The starting design is an antibody Fv directed at an Hpt domain-containing protein from Alphaproteobacteria, and modelling cannot place it reliably on that target. All structures and binding outcomes here are computed predictions, not measurements.

Target: MTERPDQAGRGKGKKMLTNGRTKRRQASKTEAADPAIFDRAQLHQYTAGNGALERELIGLFLGQFAPIRAQLDAAQSGDDWKFAAHTLKGSARSIGAPKIAALAERLETMGYPGPKRRKQAILSELDRAMAAFAMEAEKVVG

Starting design: VH: EVQLQQSGAEVVRSGASVKLSCTASGFTSTFYIIHWVKQRPEKGLEWIGAIAPSFGYTEYVPKFQGKATMTADTSSNTAYLQLSSLTSEDTAVYYCNARDLTSKDGSDYWGQGTLVTVSA VL: DIVMTQSQKFMSTSVGDRVSITCKASQNVGSALAWYQQKPGQSPKLMIYFASSRYTGVPDRFTGSGSGTDFTLTISNMQSEDLADYFCQQSYGSPFTFGAGTKLELK

Here is the predicted structure of the unmutated complex.
């Protein structure tokens, strides 16, 4: 459990990745927890514990990100935008990347062309989340 | 084809710092991760940490925080490992290792290693 | 840290032999286990990943087996070019950790 999938405040697990200051919880009555970068249990469930399959699926997901990201950049219609965002969201949910799925959902609901500043902020956060996911996934499958 | 070229051997004084480089070529994905690994004959291999160069994301093993600093320059596709406050315990061969998780096999590549010798 | 133990530091062998190298993890690492080969003056080479998958170019005589805490690398029909240091590495938990190695030597 030391890494408990969790890292969701259980078991105190240690905060191994220190990229700055400790986060402060927002005072919200039903504050939603920040989605995890990698939910290993979700992936494990999908693969029935088949580690070779887990590795293959992660590789496919990461490999498909660049084309999907380019589709978002090059979108010329609401349909193009929605298709790319929806595809990313579904793939991210399946692979156990709830943070990425949440970002994709925000892109999907924002619509096309959407406010330029907000779009770029979400895309930048998406890029960072993908890098973080790759690092976490490597620890598990590779 | 992917290749990792590391900088040459270093002889440095105790207390000084050294900066090692690892230049990558041939990657087709932005999601490669560079790992740094320390090897001493009697202590084996120790993982120092990893950097995702395209994004600047780093992770360090706690014992190496403060000792090691990893950076990258995407314009030259070069990752760096700086070691500070050197002691005899830092004498080792340092490898960079890259993995490309987008490939089926996880594509595992190693640089040739850089020997760092810390003199009293 | 997850400790990886290779109980035999040296193994004497002959060309044609079947050799088994073992590795024990201090906790369950699933199948997140790799085997590396290293020859003097060279960087490590990945042989087996994910406990049992052969890396590209690795001859069929190398077989990885095991899961959880007990893992084995088996070399059937050992060849002279297989004389090397072999070590396991877990990637289940941070930090990644390595066994101390098992060196194959000729009898």
């Amino acid at each position: 459990m030391t890494e408990r999938p969790d890292q969701a405040g259980r078991g105190k697990g240690k905060k191994m990745l220190t990229n700055g200051r400790t986060k402060r919880r927002q005072a919200s009555k039903t504050e939603a927890a920040d989605p995890a970068i990698f939910d290993r249990a979700q992936l494990h469930q999908y693969t029935a514990g088949n580690g070779a399959l887990e590795r293959e699926l992660i590789g496919l997901f990461l490999g498909q990100f660049a084309p999907i990201r380019a589709q978002l950049d090059a979108a010329q219609s609401g349909d193009d935008w929605k298709f790319a965002a929806h595809t990313l969201k579904g793939s991210a949910r399946s692979i156990g990347a709830p943070k990425i799925a949440a970002l994709a959902e925000r892109l999907e609901t924002m619509g096309y062309p959407g406010p330029k500043r907000r779009k770029q902020a979400i895309l930048s956060e998406l890029d960072r989340a993908m890098a973080a996911f790759a690092m976490e996934a490597e620890k598990v499958v590779g | 084809e992917v290749q990792l070229q590391q900088s040459g051997a270093e002889v440095v004084r105790s207390g000084a710092s050294v900066k090692l480089s690892c230049t990558a070529s041939g990657f087709t994905s932005t999601f490669y991760i560079i790992h740094w690994v320390k090897q001493r004959p009697e202590k084996g291999l120790e993982w120092i940490g990893a950097i995702a160069p395209s994004f600047g994301y780093t992770e360090y093993v706690p014992k190496f925080q403060g000792k090691a600093t990893m950076t990258a320059d995407t314009s030259s596709n070069t990752a760096y490992l700086q070691l500070s406050s050197l002691t005899s315990e830092d004498t080792a061969v340092y490898y960079c290792n890259a993995r490309d998780l987008t490939s089926k096999d996880g594509s595992d590549y190693w640089g040739q290693g850089t020997l760092v010798t810390v003199s009293a | 840290d997850i400790v990886m133990t290779q109980s035999q530091k040296f193994m004497s062998t002959s060309v044609g032999d079947r050799v088994s190298i073992t590795c024990k993890a201090s906790q369950n690492v699933g199948s997140a286990l790799a085997w590396y080969q290293q020859k003097p003056g060279q960087s490590p080479k990945l042989m087996i990943y994910f406990a049992s998958s052969r890396y590209t170019g690795v001859p069929d005589r190398f077989t990885g087996s095991g899961s959880g805490t007990d893992f084995t690398l088996t070399i059937s029909n050992m060849q002279s070019e297989d004389l090397a240091d072999y070590f396991c590495q877990q990637s289940y938990g941070s930090p990644f950790t390595f066994g101390a190695g098992t060196k194959l030597e000729l009898k």

Residues are numbered sequentially along each chain, not by an antibody scheme. Each variant is made from and compared with the best design so far, called the reference.

## Variant 1: heavy-chain Leu101Tyr

Leu101 lies in CDR-H3, with no dependable contacts in the starting design. Should Leu101Tyr be considered a gain-of-binding variant?

Prediction: No, it loses binding. The Fv's position remains uncertain, so contacts cannot explain why the larger, aromatic side chain fares worse.

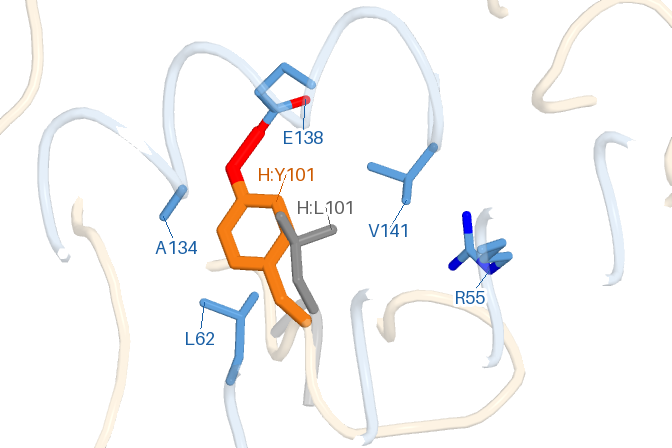
Heavy-chain Leu101Tyr, with the old side chain gray, the new one orange, and target residues including Leu62, Ala134 and Glu138 blue. Only one of the repeated predictions is pictured each time, with dashes for its possible hydrogen bonds; the text counts only contacts that most of the models share.

## Variant 2: heavy-chain Asp105Leu

Asp105, also in CDR-H3, has no assignable partner. Does Asp105Leu improve complementarity with the target?

Prediction: No, binding worsens. Trading a charge for a hydrophobic group yields no settled complex, leaving the cause unclear.

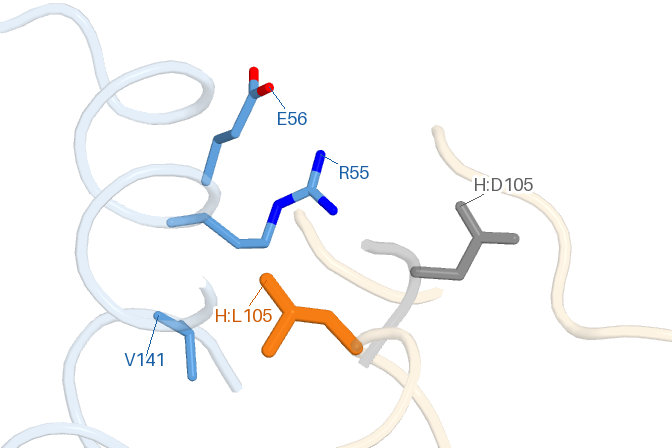
Heavy-chain Asp105Leu with target Arg55, Glu56 and Val141.

## Variant 3: heavy-chain Leu101Thr

Leu101Thr puts a small, polar residue in place of the CDR-H3 leucine, whose contacts are still unknown. Is this variant at least as good as the reference?

Prediction: No, it falls short, again without a reliable placement. Leucine outperforms both tyrosine and threonine, though no contacts show why.

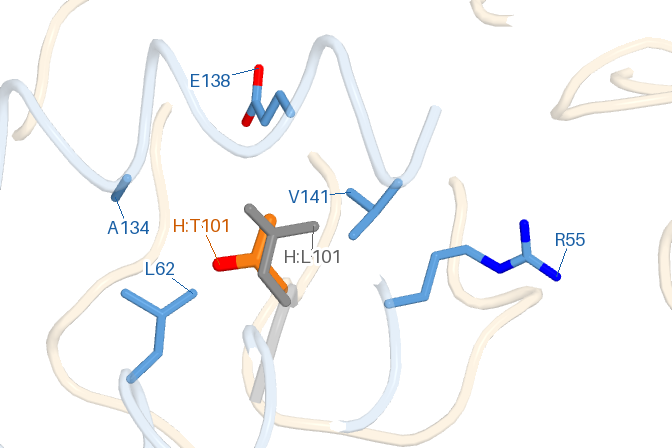
Heavy-chain Leu101Thr with target Arg55, Leu62, Ala134 and Glu138.

## Variant 4: light-chain Ser91Ile

Ser91 sits in CDR-L3, with no defined target contacts. Is Ser91Ile an improvement over the reference?

Prediction: No, it is a step backward. The complex stays too uncertain to suggest a reason, and the starting design remains the reference.

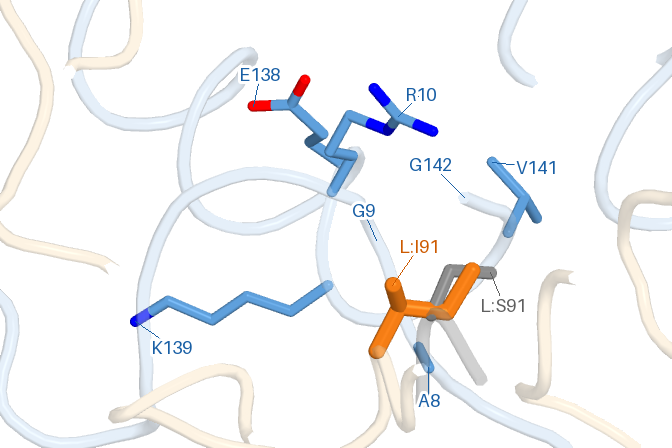
Light-chain Ser91Ile with target residues including Glu138, Lys139 and Val141.

## Variant 5: light-chain Phe96Trp

Phe96, in CDR-L3, likewise has no established partner. Could Phe96Trp boost binding?

Prediction: Yes, it likely does, and this variant becomes the reference. The Fv now takes a definite position, with Trp96 against target Glu138 and Lys139. The broader indole ring may offer their long side chains a better surface to rest on.

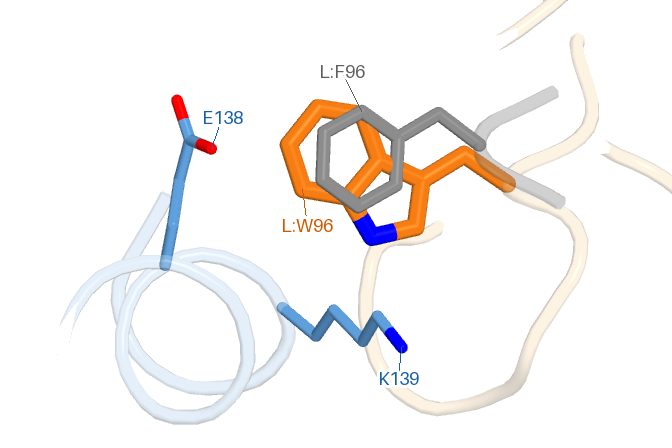
Light-chain Phe96Trp with target Glu138 and Lys139.

## Variant 6: heavy-chain Thr30Leu

Thr30, in CDR-H1, makes no consistent contact with the target. Does Thr30Leu count as a gain-of-binding mutation?

Prediction: Yes, the gain is large, and the mutation is carried forward. Leu30 meets target Ala66. Heavy-chain Leu101 also gains contacts with target Arg55 and Ala137, including a hydrogen bond from its backbone to Arg55. Leucine probably covers the nonpolar alanine better than threonine can, helping the neighbouring loops settle.

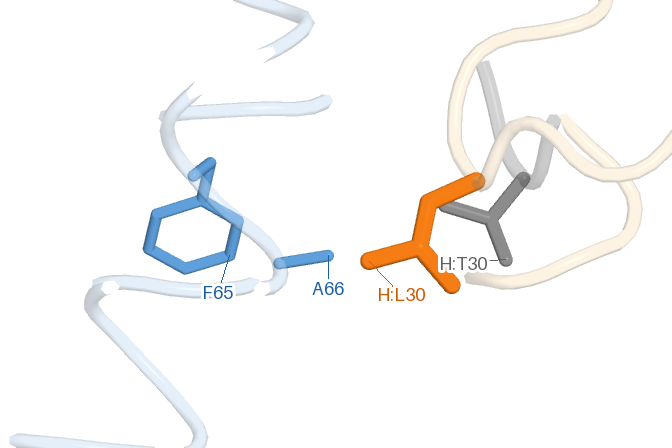
Heavy-chain Thr30Leu with target Phe65 and Ala66.

## Variant 7: heavy-chain Phe31Val

Phe31, in CDR-H1, nestles against target Leu62, Phe65 and Met130. Does Phe31Val improve the fit at the interface?

Prediction: No, binding worsens sharply. Valine only grazes those residues and target Ala134, while heavy-chain Leu101 loses its hold on target Arg55 and Ala137. Valine is hydrophobic but apparently too short to fill this patch between helices.

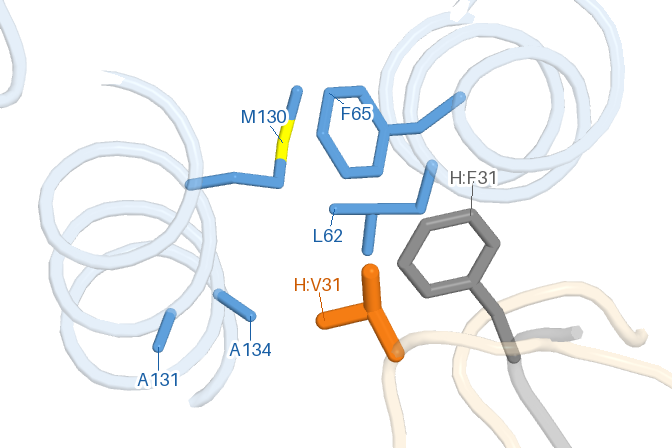
Heavy-chain Phe31Val with target Leu62, Phe65, Met130 and Ala134.

## Variant 8: heavy-chain Phe55Glu

Phe55, in CDR-H2, lies against target Asp127 and Ala131. With the reference as the bar, does Phe55Glu clear it?

Prediction: No, it falls far short. Glu55 touches both residues and target Arg128, but brings its negative charge close to Asp127. Heavy-chain Phe31 gains target Ala131 as heavy-chain Tyr57 loses it, and the Ala66 contact and Arg55 hydrogen bond on the target disappear. Repulsion and loss of the ring plausibly shift the interface.

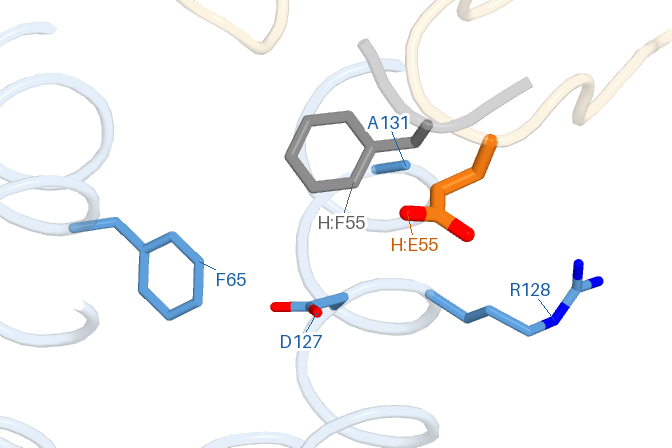
Heavy-chain Phe55Glu with target Phe65, Asp127, Arg128 and Ala131.

## Variant 9: heavy-chain Tyr57Asp

Tyr57, in CDR-H2, covers target Ala131, Ala132 and Met135. Is Tyr57Asp an improvement over the reference?

Prediction: No, it is a large step backward. Asp57 forms a salt bridge with target Arg128 but leaves that nonpolar surface. Although some contacts appear elsewhere, heavy-chain Leu30, Ile33 and Ala50 lose target Ala66, Ala134 and Met135, respectively. The ion pair seems unable to repay the lost packing.

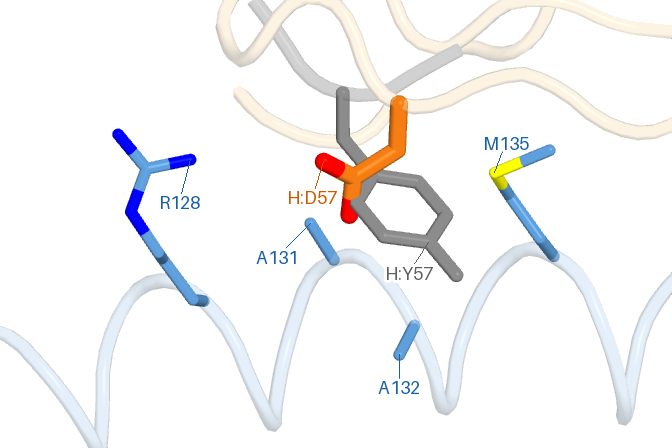
Heavy-chain Tyr57Asp with target Arg128, Ala131, Ala132 and Met135.

## Variant 10: heavy-chain Gly106Lys

Gly106, in CDR-H3, just brushes target Arg55. Could Gly106Lys strengthen binding?

Prediction: Yes, it likely does, giving a new reference. Lys106 contacts target Arg55 and Gly142 and hydrogen-bonds to the Gly142 backbone. Heavy-chain Arg99 now forms a salt bridge with target Glu138, and heavy-chain Phe31 and Phe55 reach target Ala134 and Phe65, respectively. These gains appear to outweigh both the like charge near Arg55 and heavy-chain Leu101's lost contacts with that arginine.

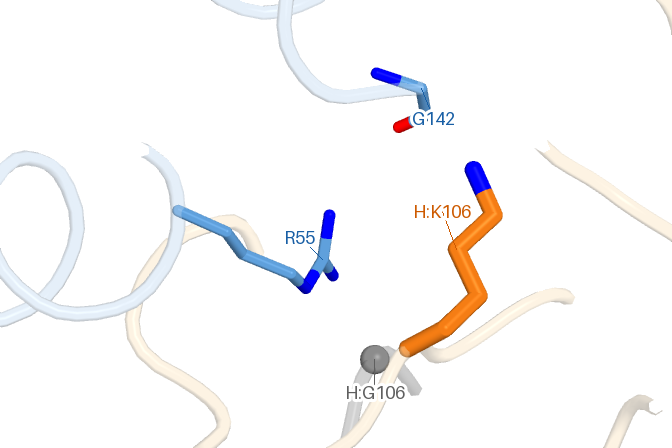
Heavy-chain Gly106Lys with target Arg55 and Gly142.

## Variant 11: heavy-chain Ile33Glu

Ile33, in CDR-H1, rests on target Ala134 and Met135. Should Ile33Glu be considered a gain-of-binding variant?

Prediction: No, it loses heavily, and the Fv can no longer be placed with confidence. Burying a carboxylate against nonpolar residues is probably too costly.

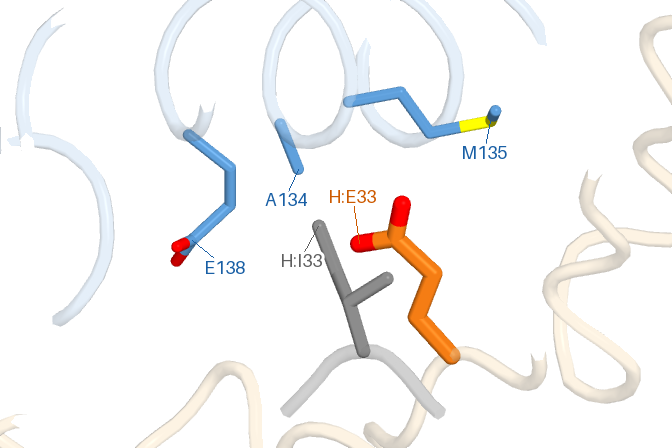
Heavy-chain Ile33Glu with target Ala134, Met135 and Glu138.

## Variant 12: heavy-chain Tyr57Phe

Tyr57 still spans target Ala131, Ala132 and Met135. Does Tyr57Phe, which removes only the hydroxyl, improve complementarity?

Prediction: No, binding worsens. Phe57 touches the same residues, so the contacts do not explain the loss. Taken with the larger setback from aspartate, this suggests that ring and hydroxyl both contribute.

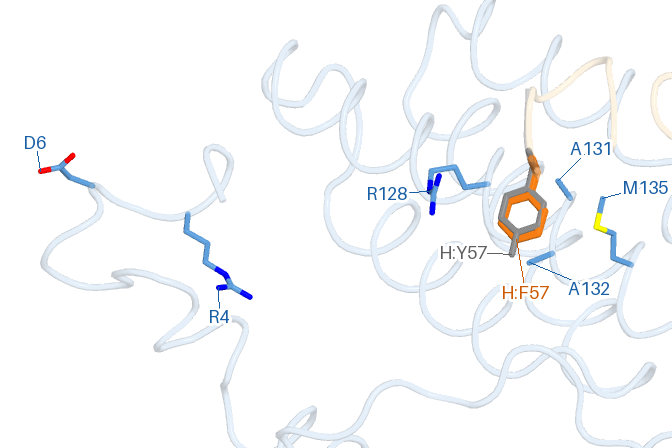
Heavy-chain Tyr57Phe with target residues including Ala131, Ala132 and Met135.

## Variant 13: heavy-chain Leu101Glu

Leu101 of CDR-H3 now sits against target Leu62, Ala134 and Glu138. Does Leu101Glu at least match the reference?

Prediction: No, it falls far short. Glu101 keeps only Glu138, a like charge, while heavy-chain Phe31 and Phe55 lose target Ala134 and Phe65, respectively. Repulsion probably compounds the loss of hydrophobic contact.

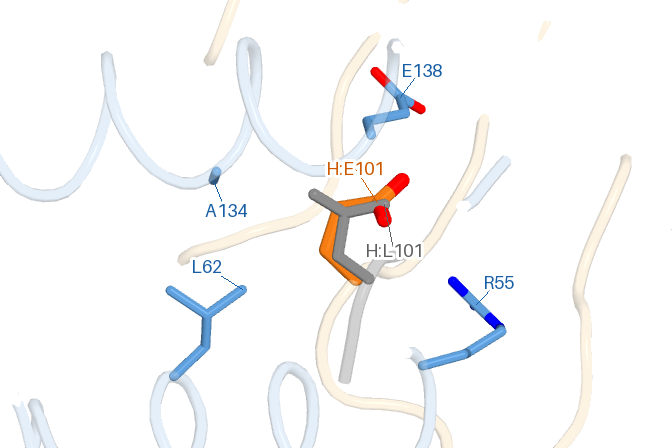
Heavy-chain Leu101Glu with target Arg55, Leu62, Ala134 and Glu138.

## Variant 14: heavy-chain Glu59Asp

Glu59, in CDR-H2, touches target Met135 and lies near the similarly charged target Glu136. Is Glu59Asp an improvement over the reference?

Prediction: No, it is about on par, and the reference keeps glutamate. The shorter Asp59 exchanges those neighbours for a salt bridge with target Lys139. Better charge pairing may roughly balance the lost packing.

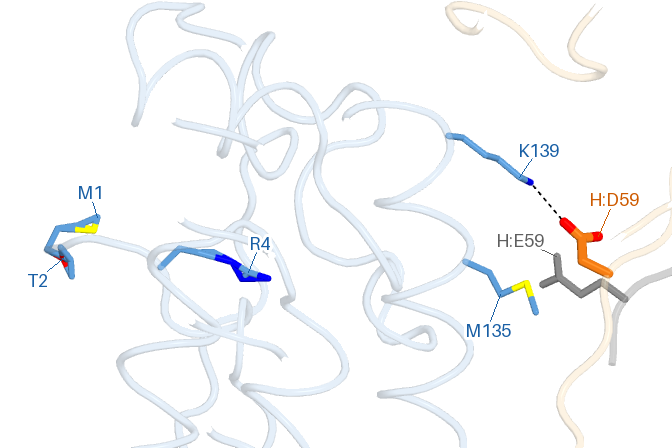
Heavy-chain Glu59Asp with target residues including Met135 and Lys139.

## The resulting design

The best design carries light-chain Phe96Trp with heavy-chain Thr30Leu and Gly106Lys. It has a confidently modelled interface and is predicted to bind far better than the start.

Final design: VH: EVQLQQSGAEVVRSGASVKLSCTASGFTSLFYIIHWVKQRPEKGLEWIGAIAPSFGYTEYVPKFQGKATMTADTSSNTAYLQLSSLTSEDTAVYYCNARDLTSKDKSDYWGQGTLVTVSA VL: DIVMTQSQKFMSTSVGDRVSITCKASQNVGSALAWYQQKPGQSPKLMIYFASSRYTGVPDRFTGSGSGTDFTLTISNMQSEDLADYFCQQSYGSPWTFGAGTKLELK

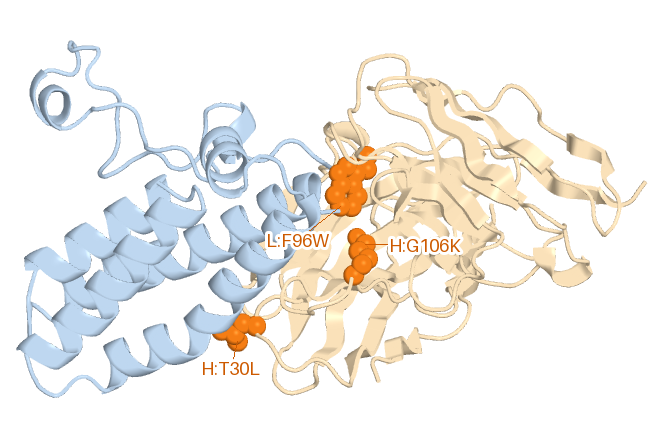
The whole final complex, with the target pale blue, the binder pale orange, and side chains that differ from the start as orange spheres.

## What this target wants

The predictions favor hydrophobic coverage of the target's helical surface from Leu62, Phe65 and Ala66 across to Met130, Ala131, Ala134 and Met135. The heavy chain supplies it through aliphatic Leu30, Ile33 and Leu101 and aromatic Phe31, Phe55 and Tyr57, with tyrosine preferred over phenylalanine at 57.

Near the target's C-terminus, they favor a broad ring at light-chain 96 and a long hydrogen-bond donor such as lysine at heavy-chain 106. Heavy-chain His35 and Arg99 give target Glu138 a hydrogen bond and a salt bridge, though neither is tested by mutation. Heavy-chain 59 accepts either acidic residue.

The predictions argue against shrinking heavy-chain Phe31 and against acidic residues at heavy-chain 33, 55, 57 or 101, where a carboxylate gives up nonpolar contact or approaches target Asp127 or Glu138.